Recognition of YlqD by a nanobody

The target is the YlqD protein of Brevibacillus, or possibly one domain of it. Its site combines a helical face with neighboring strands and loops.

Target sequence: MLTIYRSVQVKIIMTEAARAVLVDQYQRQIQQQKDEWQRWQFQAKKILADAKKKSAERYSLAQEKIAREERQRQEKLENLQYQLLQAEKLPIGSELDYQTVQSPVNIQVGDVWDEIMAGTEILIKDGRVHEIRQRT

Starting nanobody sequence: QVQLQESGGGLVQPGGSLRLSCAASGSTSSIRVMGWYRQVPGKERELVATITVGGNTTFADSARGRFTISRGNAKNTVYLQMNNLKPEDTAVYYCWSAHAGSLAKITWGQGTQVTVSS

Predicted structure:
Amino acid sequence: MLTIYRSVQVKIIMTEAARAVLVDQYQRQIQQQKDEWQRWQFQAKKILADAKKKSAERYSLAQEKIAREERQRQEKLENLQYQLLQAEKLPIGSELDYQTVQSPVNIQVGDVWDEIMAGTEILIKDGRVHEIRQRT
Amino acid sequence: QVQLQESGGGLVQPGGSLRLSCAASGSTSSIRVMGWYRQVPGKERELVATITVGGNTTFADSARGRFTISRGNAKNTVYLQMNNLKPEDTAVYYCWSAHAGSLAKITWGQGTQVTVSS
């Protein structure tokens, strides 16, 4: 007999309480991203001014770098806004992937590998284990 | 660690009012959402109301229009004002809190009994 570890998927059952937490988390991330963007804009102006004093080539390179950074930050903000909208629409009772934990299992010669590694899921509802589901 | 203490439960006649209080103590700075659940014996707990740090509120259909939820000035206390109480509002009322960064970490109070009968 040998003990090995397998992954167990932990899921959250959507409730109105869980929705309130999830929406709050995305709203905070959106605000944090907006604040970081505002601070970065001041730095970008200084970078451009310094580059312009050195050469036209340096100025052009700085503009390109700044444009890339702006696109990346805008994409991140748009993704967070989309995730917020999806969180607001999720039906009550929906199952969200939350984390993976490890669980020991004993194996013996002759065991069917796929049956041993068949998944177990833990469903959490409002901070309590609601169901332990075996997948077949 | 956060600890929650409910108060304000009791016996009231139909049509009456009660105000429940929930005081949070301990490591309260990570609290993002607080609210109330209730439980009738033999049934699962059900949501009554939530309030976020930002002041956003939600209510179960059975509570909407009759109940109000608010935070105290120190923001470690949450109040549930229950008006026009009905016999079906009889339950143990639990305060709960949720914390930053975790959908799975919910702190529960010990509960306060509300009984609505003549």

Nanobody numbering is sequential, not by an antibody scheme. All structures here are modeled, and every effect on binding is a prediction, not a measurement. Each trial alters the reference, which is the best design so far.

Trial 1 is V33Q+A100W. In CDR1, V33 rests on target A20 and V21, while A100 in CDR3 grazes target R28. The pair is predicted to weaken binding greatly, and the start remains the reference. No reliable pose emerges. A polar amide may suit the nonpolar helical patch poorly, or tryptophan may be too bulky.

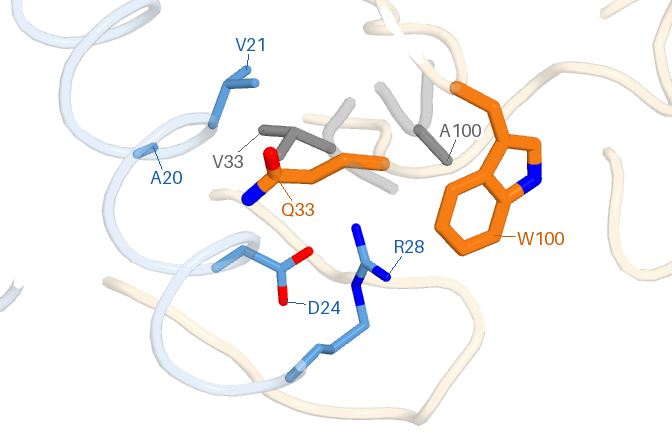
V33Q+A100W near target A20, V21, D24 and R28, with old side chains gray, new ones orange and target residues blue. Dashes in these pictures mark polar contacts in a single prediction; the discussion ignores those that don't recur across predictions.

Trial 2 is S30G+T50S+T52S. S30 in CDR1 has no lasting contact, and in CDR2, T50 and T52 brush target A20 and D24, respectively. This design comes out ahead in the prediction and becomes the reference. The substituted positions touch the target as little as before, but binder L103 gains packing against target A18. Smaller side chains may let the nanobody settle differently, though none can be credited alone.

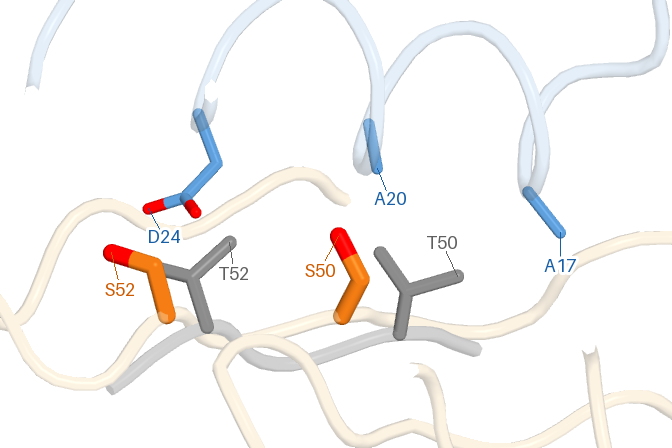
T50S+T52S near target A17, A20 and D24.

Trial 3 is V33N+S50I. V33 now lies against target A20, V21 and D24, and S50 just reaches A20. By the model, the variant is far less likely to bind, and it is dropped. Its placement is uncertain. Asparagine may fit the patch badly, or isoleucine may crowd the helix.

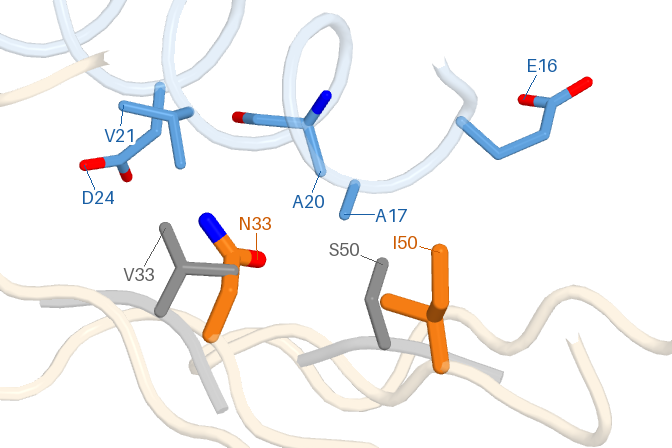
V33N+S50I near target A17, A20, V21 and D24.

Trial 4 is R32D+N56H. R32 in CDR1 packs against target D24 and R28, forming a salt bridge with the first while facing the like charge of the second. N56 in CDR2 hydrogen-bonds to target Q27. The change is expected to reduce affinity and is not kept. D32 bridges to R28 but now meets a like charge in D24, so reversal relocates the repulsion. H56 retains the hydrogen bond and adds packing, and binder S52 bonds to D24, but binder L103 loses target Y98. The gains apparently fail to cover the losses.

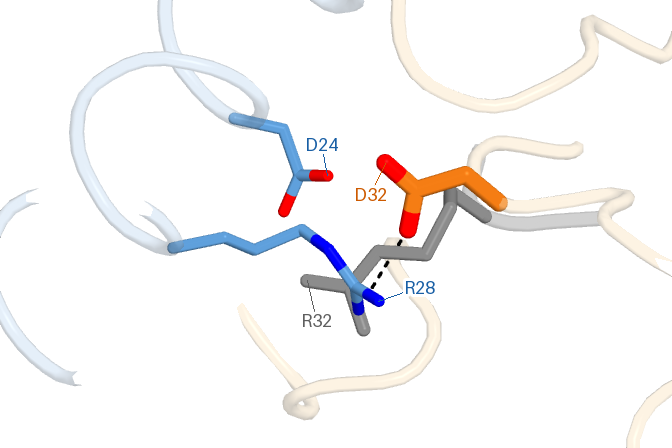
R32D near target D24 and R28.

Trial 5 is V33I+I106G. V33 covers target A20, V21 and D24, and I106 in CDR3 leans on target loop residue D126. The design falls far behind in the prediction and is set aside. The model finds no convincing complex. Even an extra methyl group at 33 may be too much, but the loss of the side chain at 106 could equally be responsible.

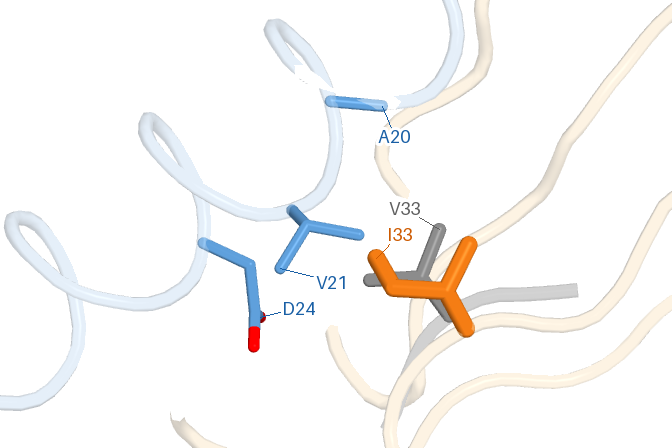
V33I near target A20, V21 and D24.

Trial 6 is R32Y+L103Y. R32 supplies the salt bridge to target D24, and L103 in CDR3 nestles among target I12, A18, V21, L22 and Y98. The substitutions are predicted to be strongly deleterious, so the reference stands. No dependable pose is found. The bridging charge is gone, and a rigid aromatic ring may not fit the hydrophobic cluster that holds leucine.

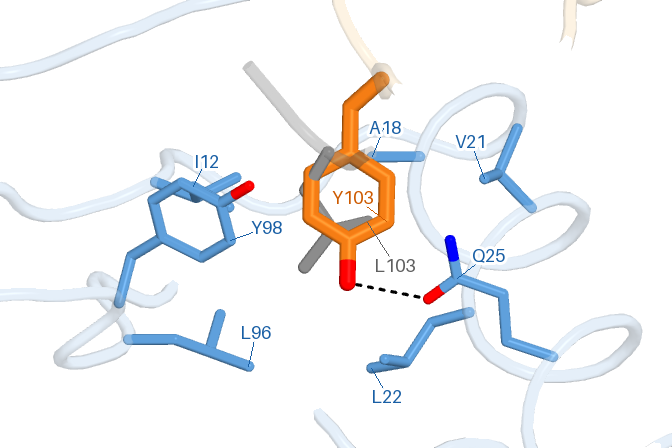
L103Y near target I12, A18, V21, L22 and Y98.

Trial 7 is V33L+I106N, again replacing the valine on target A20, V21 and D24 and the isoleucine on target D126. Affinity is expected to drop sharply, and neither substitution is kept. The binding geometry is unresolved. Polar and larger nonpolar replacements for V33 have now all fared badly, suggesting a need for valine's compact shape, although each came with another substitution.

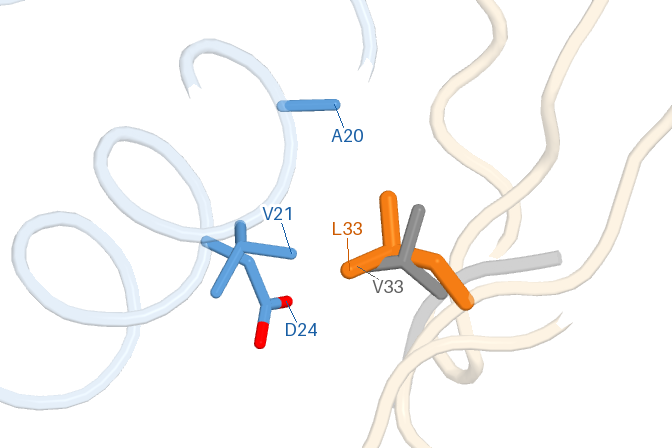
V33L near target A20, V21 and D24.

Trial 8 is A98G+I106G. Binder A98 in CDR3 contacts target V21, and I106 contacts target D126. The model rates this variant much less likely to bind, leaving the reference in place. It cannot be positioned with confidence. Glycines remove packing surface and add backbone freedom, which together may unsettle CDR3.

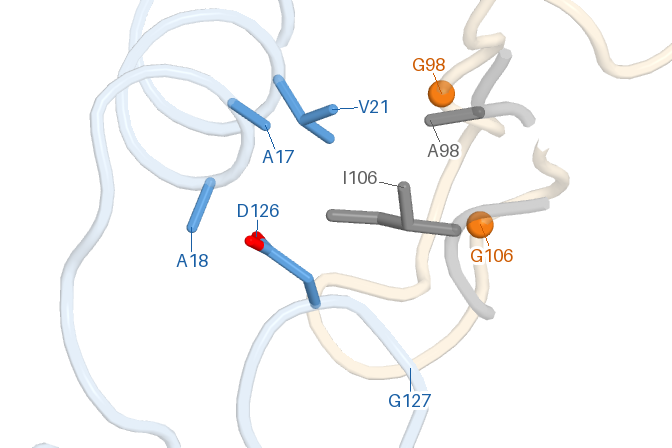
A98G+I106G near target A17, A18, V21 and D126.

Trial 9 is R32M+W96M+G101N. R32 pairs with target D24, while in CDR3, W96 sits on target A17 and G101 skims target Q25. The combination is predicted to weaken binding severely and is discarded. No trustworthy pose remains to show why, but losing both a salt bridge and a broad aromatic surface is a plausible cause.

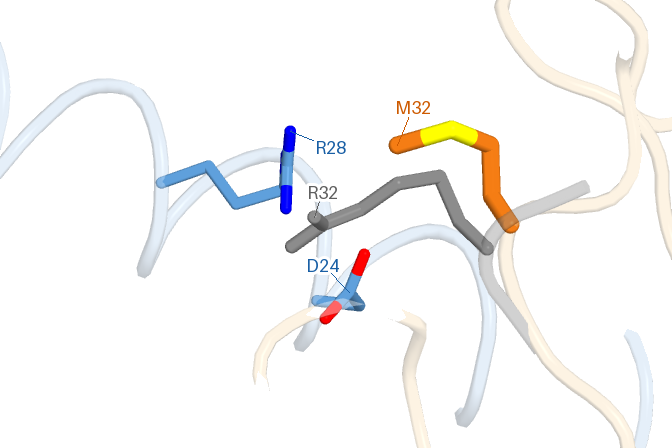
R32M near target D24 and R28.

Trial 10 is G101K+I106E. G101 lightly touches target Q25, and I106 rests on target D126. The result comes out behind in the prediction and is not adopted. K101 finds no steady partner, while E106 packs against target A17 and makes a backbone hydrogen bond with D126. The pose shifts, bringing binder N56, A98 and S102 into new contacts with target Q27, A17 and G127, respectively. However, binder R32 loses its bridge to target D24 and binder V33 leaves target V21, which probably outweighs those gains.

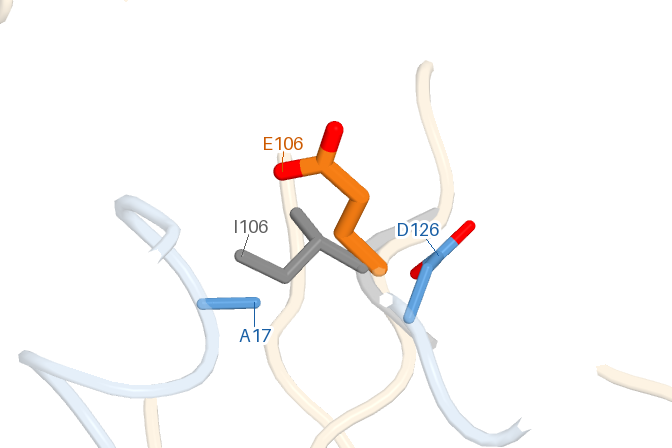
I106E near target A17 and D126, with the old binder laid onto the new pose.

Trial 11 is A98G+H99Q, in CDR3. Binder A98 packs against target V21, which H99 only grazes. The pair is predicted to strengthen binding and gives the new reference. Both new residues touch V21 only lightly. Binder S102 gains a hydrogen bond to target Y98, and I106 gains packing on target A18, while L103 loses Y98. The loop seems to reseat itself. A98G is thus tolerated in this setting, which points toward I106G, or the double glycine, as the difficulty in trial 8.

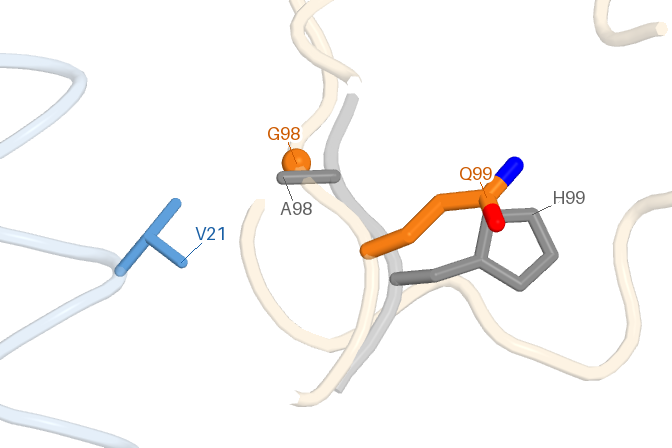
A98G+H99Q near target V21.

Trial 12 is G101F+L103Q. G101 lies at the fringe of target Q25 and Y98, and L103 contacts target I12, A18, V21 and L22. These substitutions are predicted to be deleterious and are not carried forward. F101 makes no more contact than glycine, and Q103 retains only I12. Lost hydrophobic packing is the likely cost.

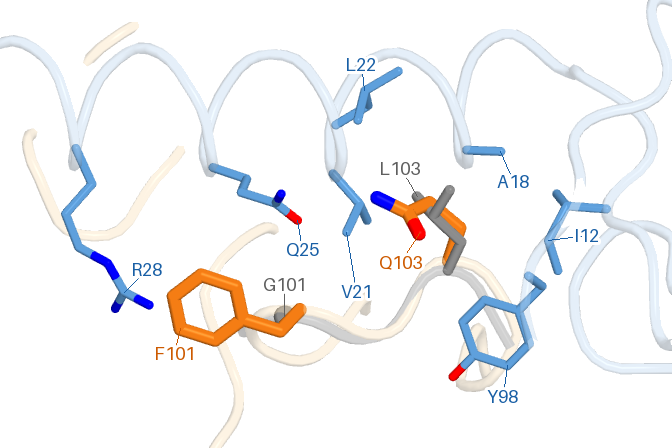
G101F+L103Q near target I12, A18, V21, L22, Q25 and Y98.

Trial 13 is Q99V+S102D. Q99 brushes target V21, and S102 hydrogen-bonds to target Y98. The change is expected to enhance affinity, and this design becomes the reference. V99 stays peripheral, whereas D102 keeps the hydrogen bond and also packs against Y98. Framework residue Y37 of the binder gains a hydrogen bond to target D126. A carboxylate is a good acceptor for a tyrosine hydroxyl, which may explain the gain, although valine could help by shaping the loop.

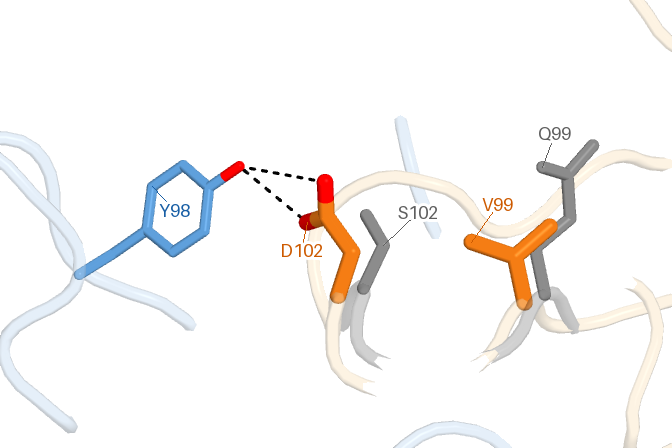
Q99V+S102D near target Y98.

Trial 14 is R32Y+N56H. R32 spans target D24 and R28, and N56 hydrogen-bonds to target Q27. The variant is less likely to bind, by the model, and the reference holds. Y32 packs against R28 but gives up D24, and H56 barely reaches Q27. A new hydrogen bond from the backbone of binder G101 to target Q25 seems insufficient compensation for the lost polar contacts.

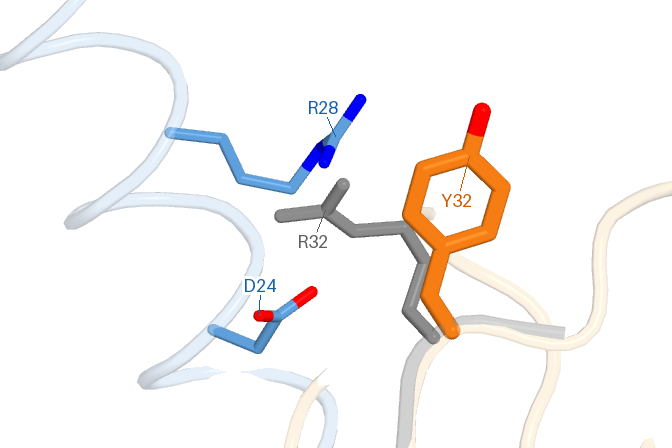
R32Y near target D24 and R28.

Trial 15 is G98A+D102L. Binder G98 just touches target V21, and D102 both bonds to and packs against target Y98. A large loss of affinity is expected, and the pair is rejected. Binder A98 regains packing on V21, but L102 hardly meets target Y98, and binder R32 no longer packs against target R28. Since earlier references carried alanine at 98, the likelier cause is leucine's inability to hydrogen-bond.

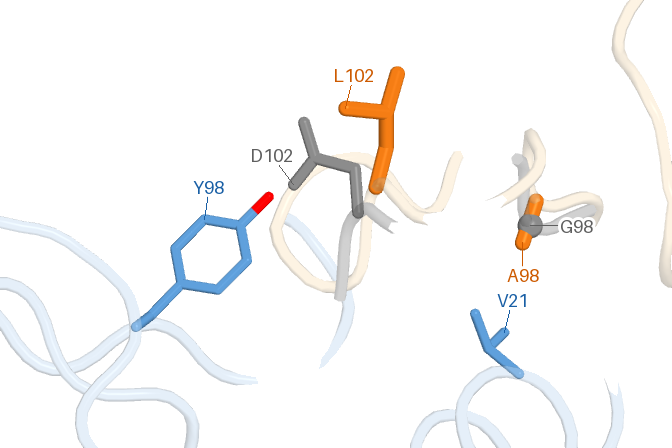
G98A+D102L near target V21 and Y98.

Trial 16 is S52N+L103R. S52 grazes target D24, and L103 sits among target I12, A18, V21 and L22. The design comes out behind in the prediction and is not retained. N52 packs against D24 and hydrogen-bonds to it and to target Q27, while R103 keeps all of leucine's partners. The contacts alone do not explain the decline, but placing a charge among hydrophobic residues may carry a desolvation cost.

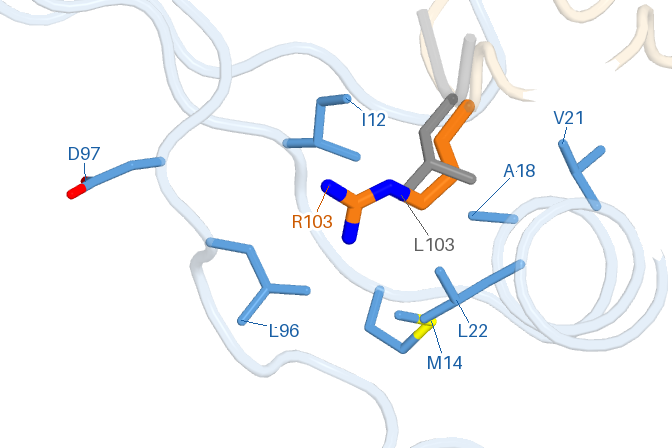
L103R near target I12, A18, V21 and L22.

The best design overall is that of trial 13, which carries S30G+T50S+T52S+A98G+H99V+S102D relative to the start. It comes out far ahead of the start in the prediction, with a moderately confident interface.

Final nanobody sequence: QVQLQESGGGLVQPGGSLRLSCAASGSTSGIRVMGWYRQVPGKERELVASISVGGNTTFADSARGRFTISRGNAKNTVYLQMNNLKPEDTAVYYCWSGVAGDLAKITWGQGTQVTVSS

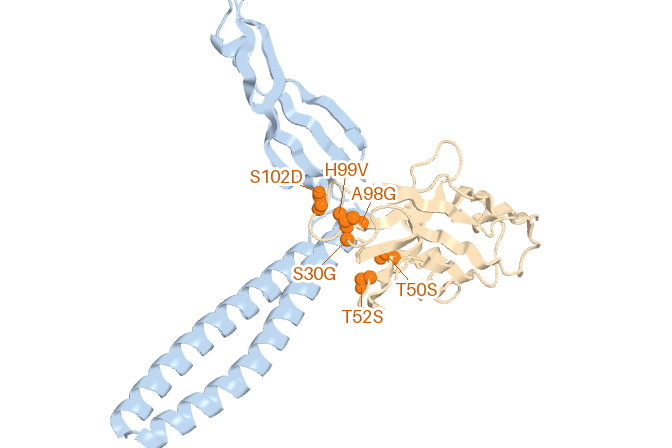
The final complex, with the target pale blue, the binder pale orange and side chains that differ from the start as orange spheres.

The predictions favor aliphatic side chains on this target's hydrophobic surfaces: binder L103 among target I12, A18, V21 and L22, binder V33 over target A20 and V21, and binder I106 against target A17, A18 and D126. Around these, they favor an arginine at 32 for target D24, a hydrogen-bonding asparagine at 56 for target Q27, and an acceptor such as aspartate at 102 for target Y98. Small residues suit binder positions 50, 52, 98 and 101. Further support comes from binder W96 on target A17, binder A104 on target Y98 and I124, and the framework, where Y37 and W108 engage target D126, L47 rests on target E16, and E44 pairs with target K125.

The predictions disfavor polar or larger residues at binder position 33, aromatic, polar or charged ones at 103, glycine or polar ones at 106, removal of the positive charge at 32, and loss of hydrogen bonding at 102. Because every trial combines substitutions, these preferences are inferences from recurring patterns and modeled contacts.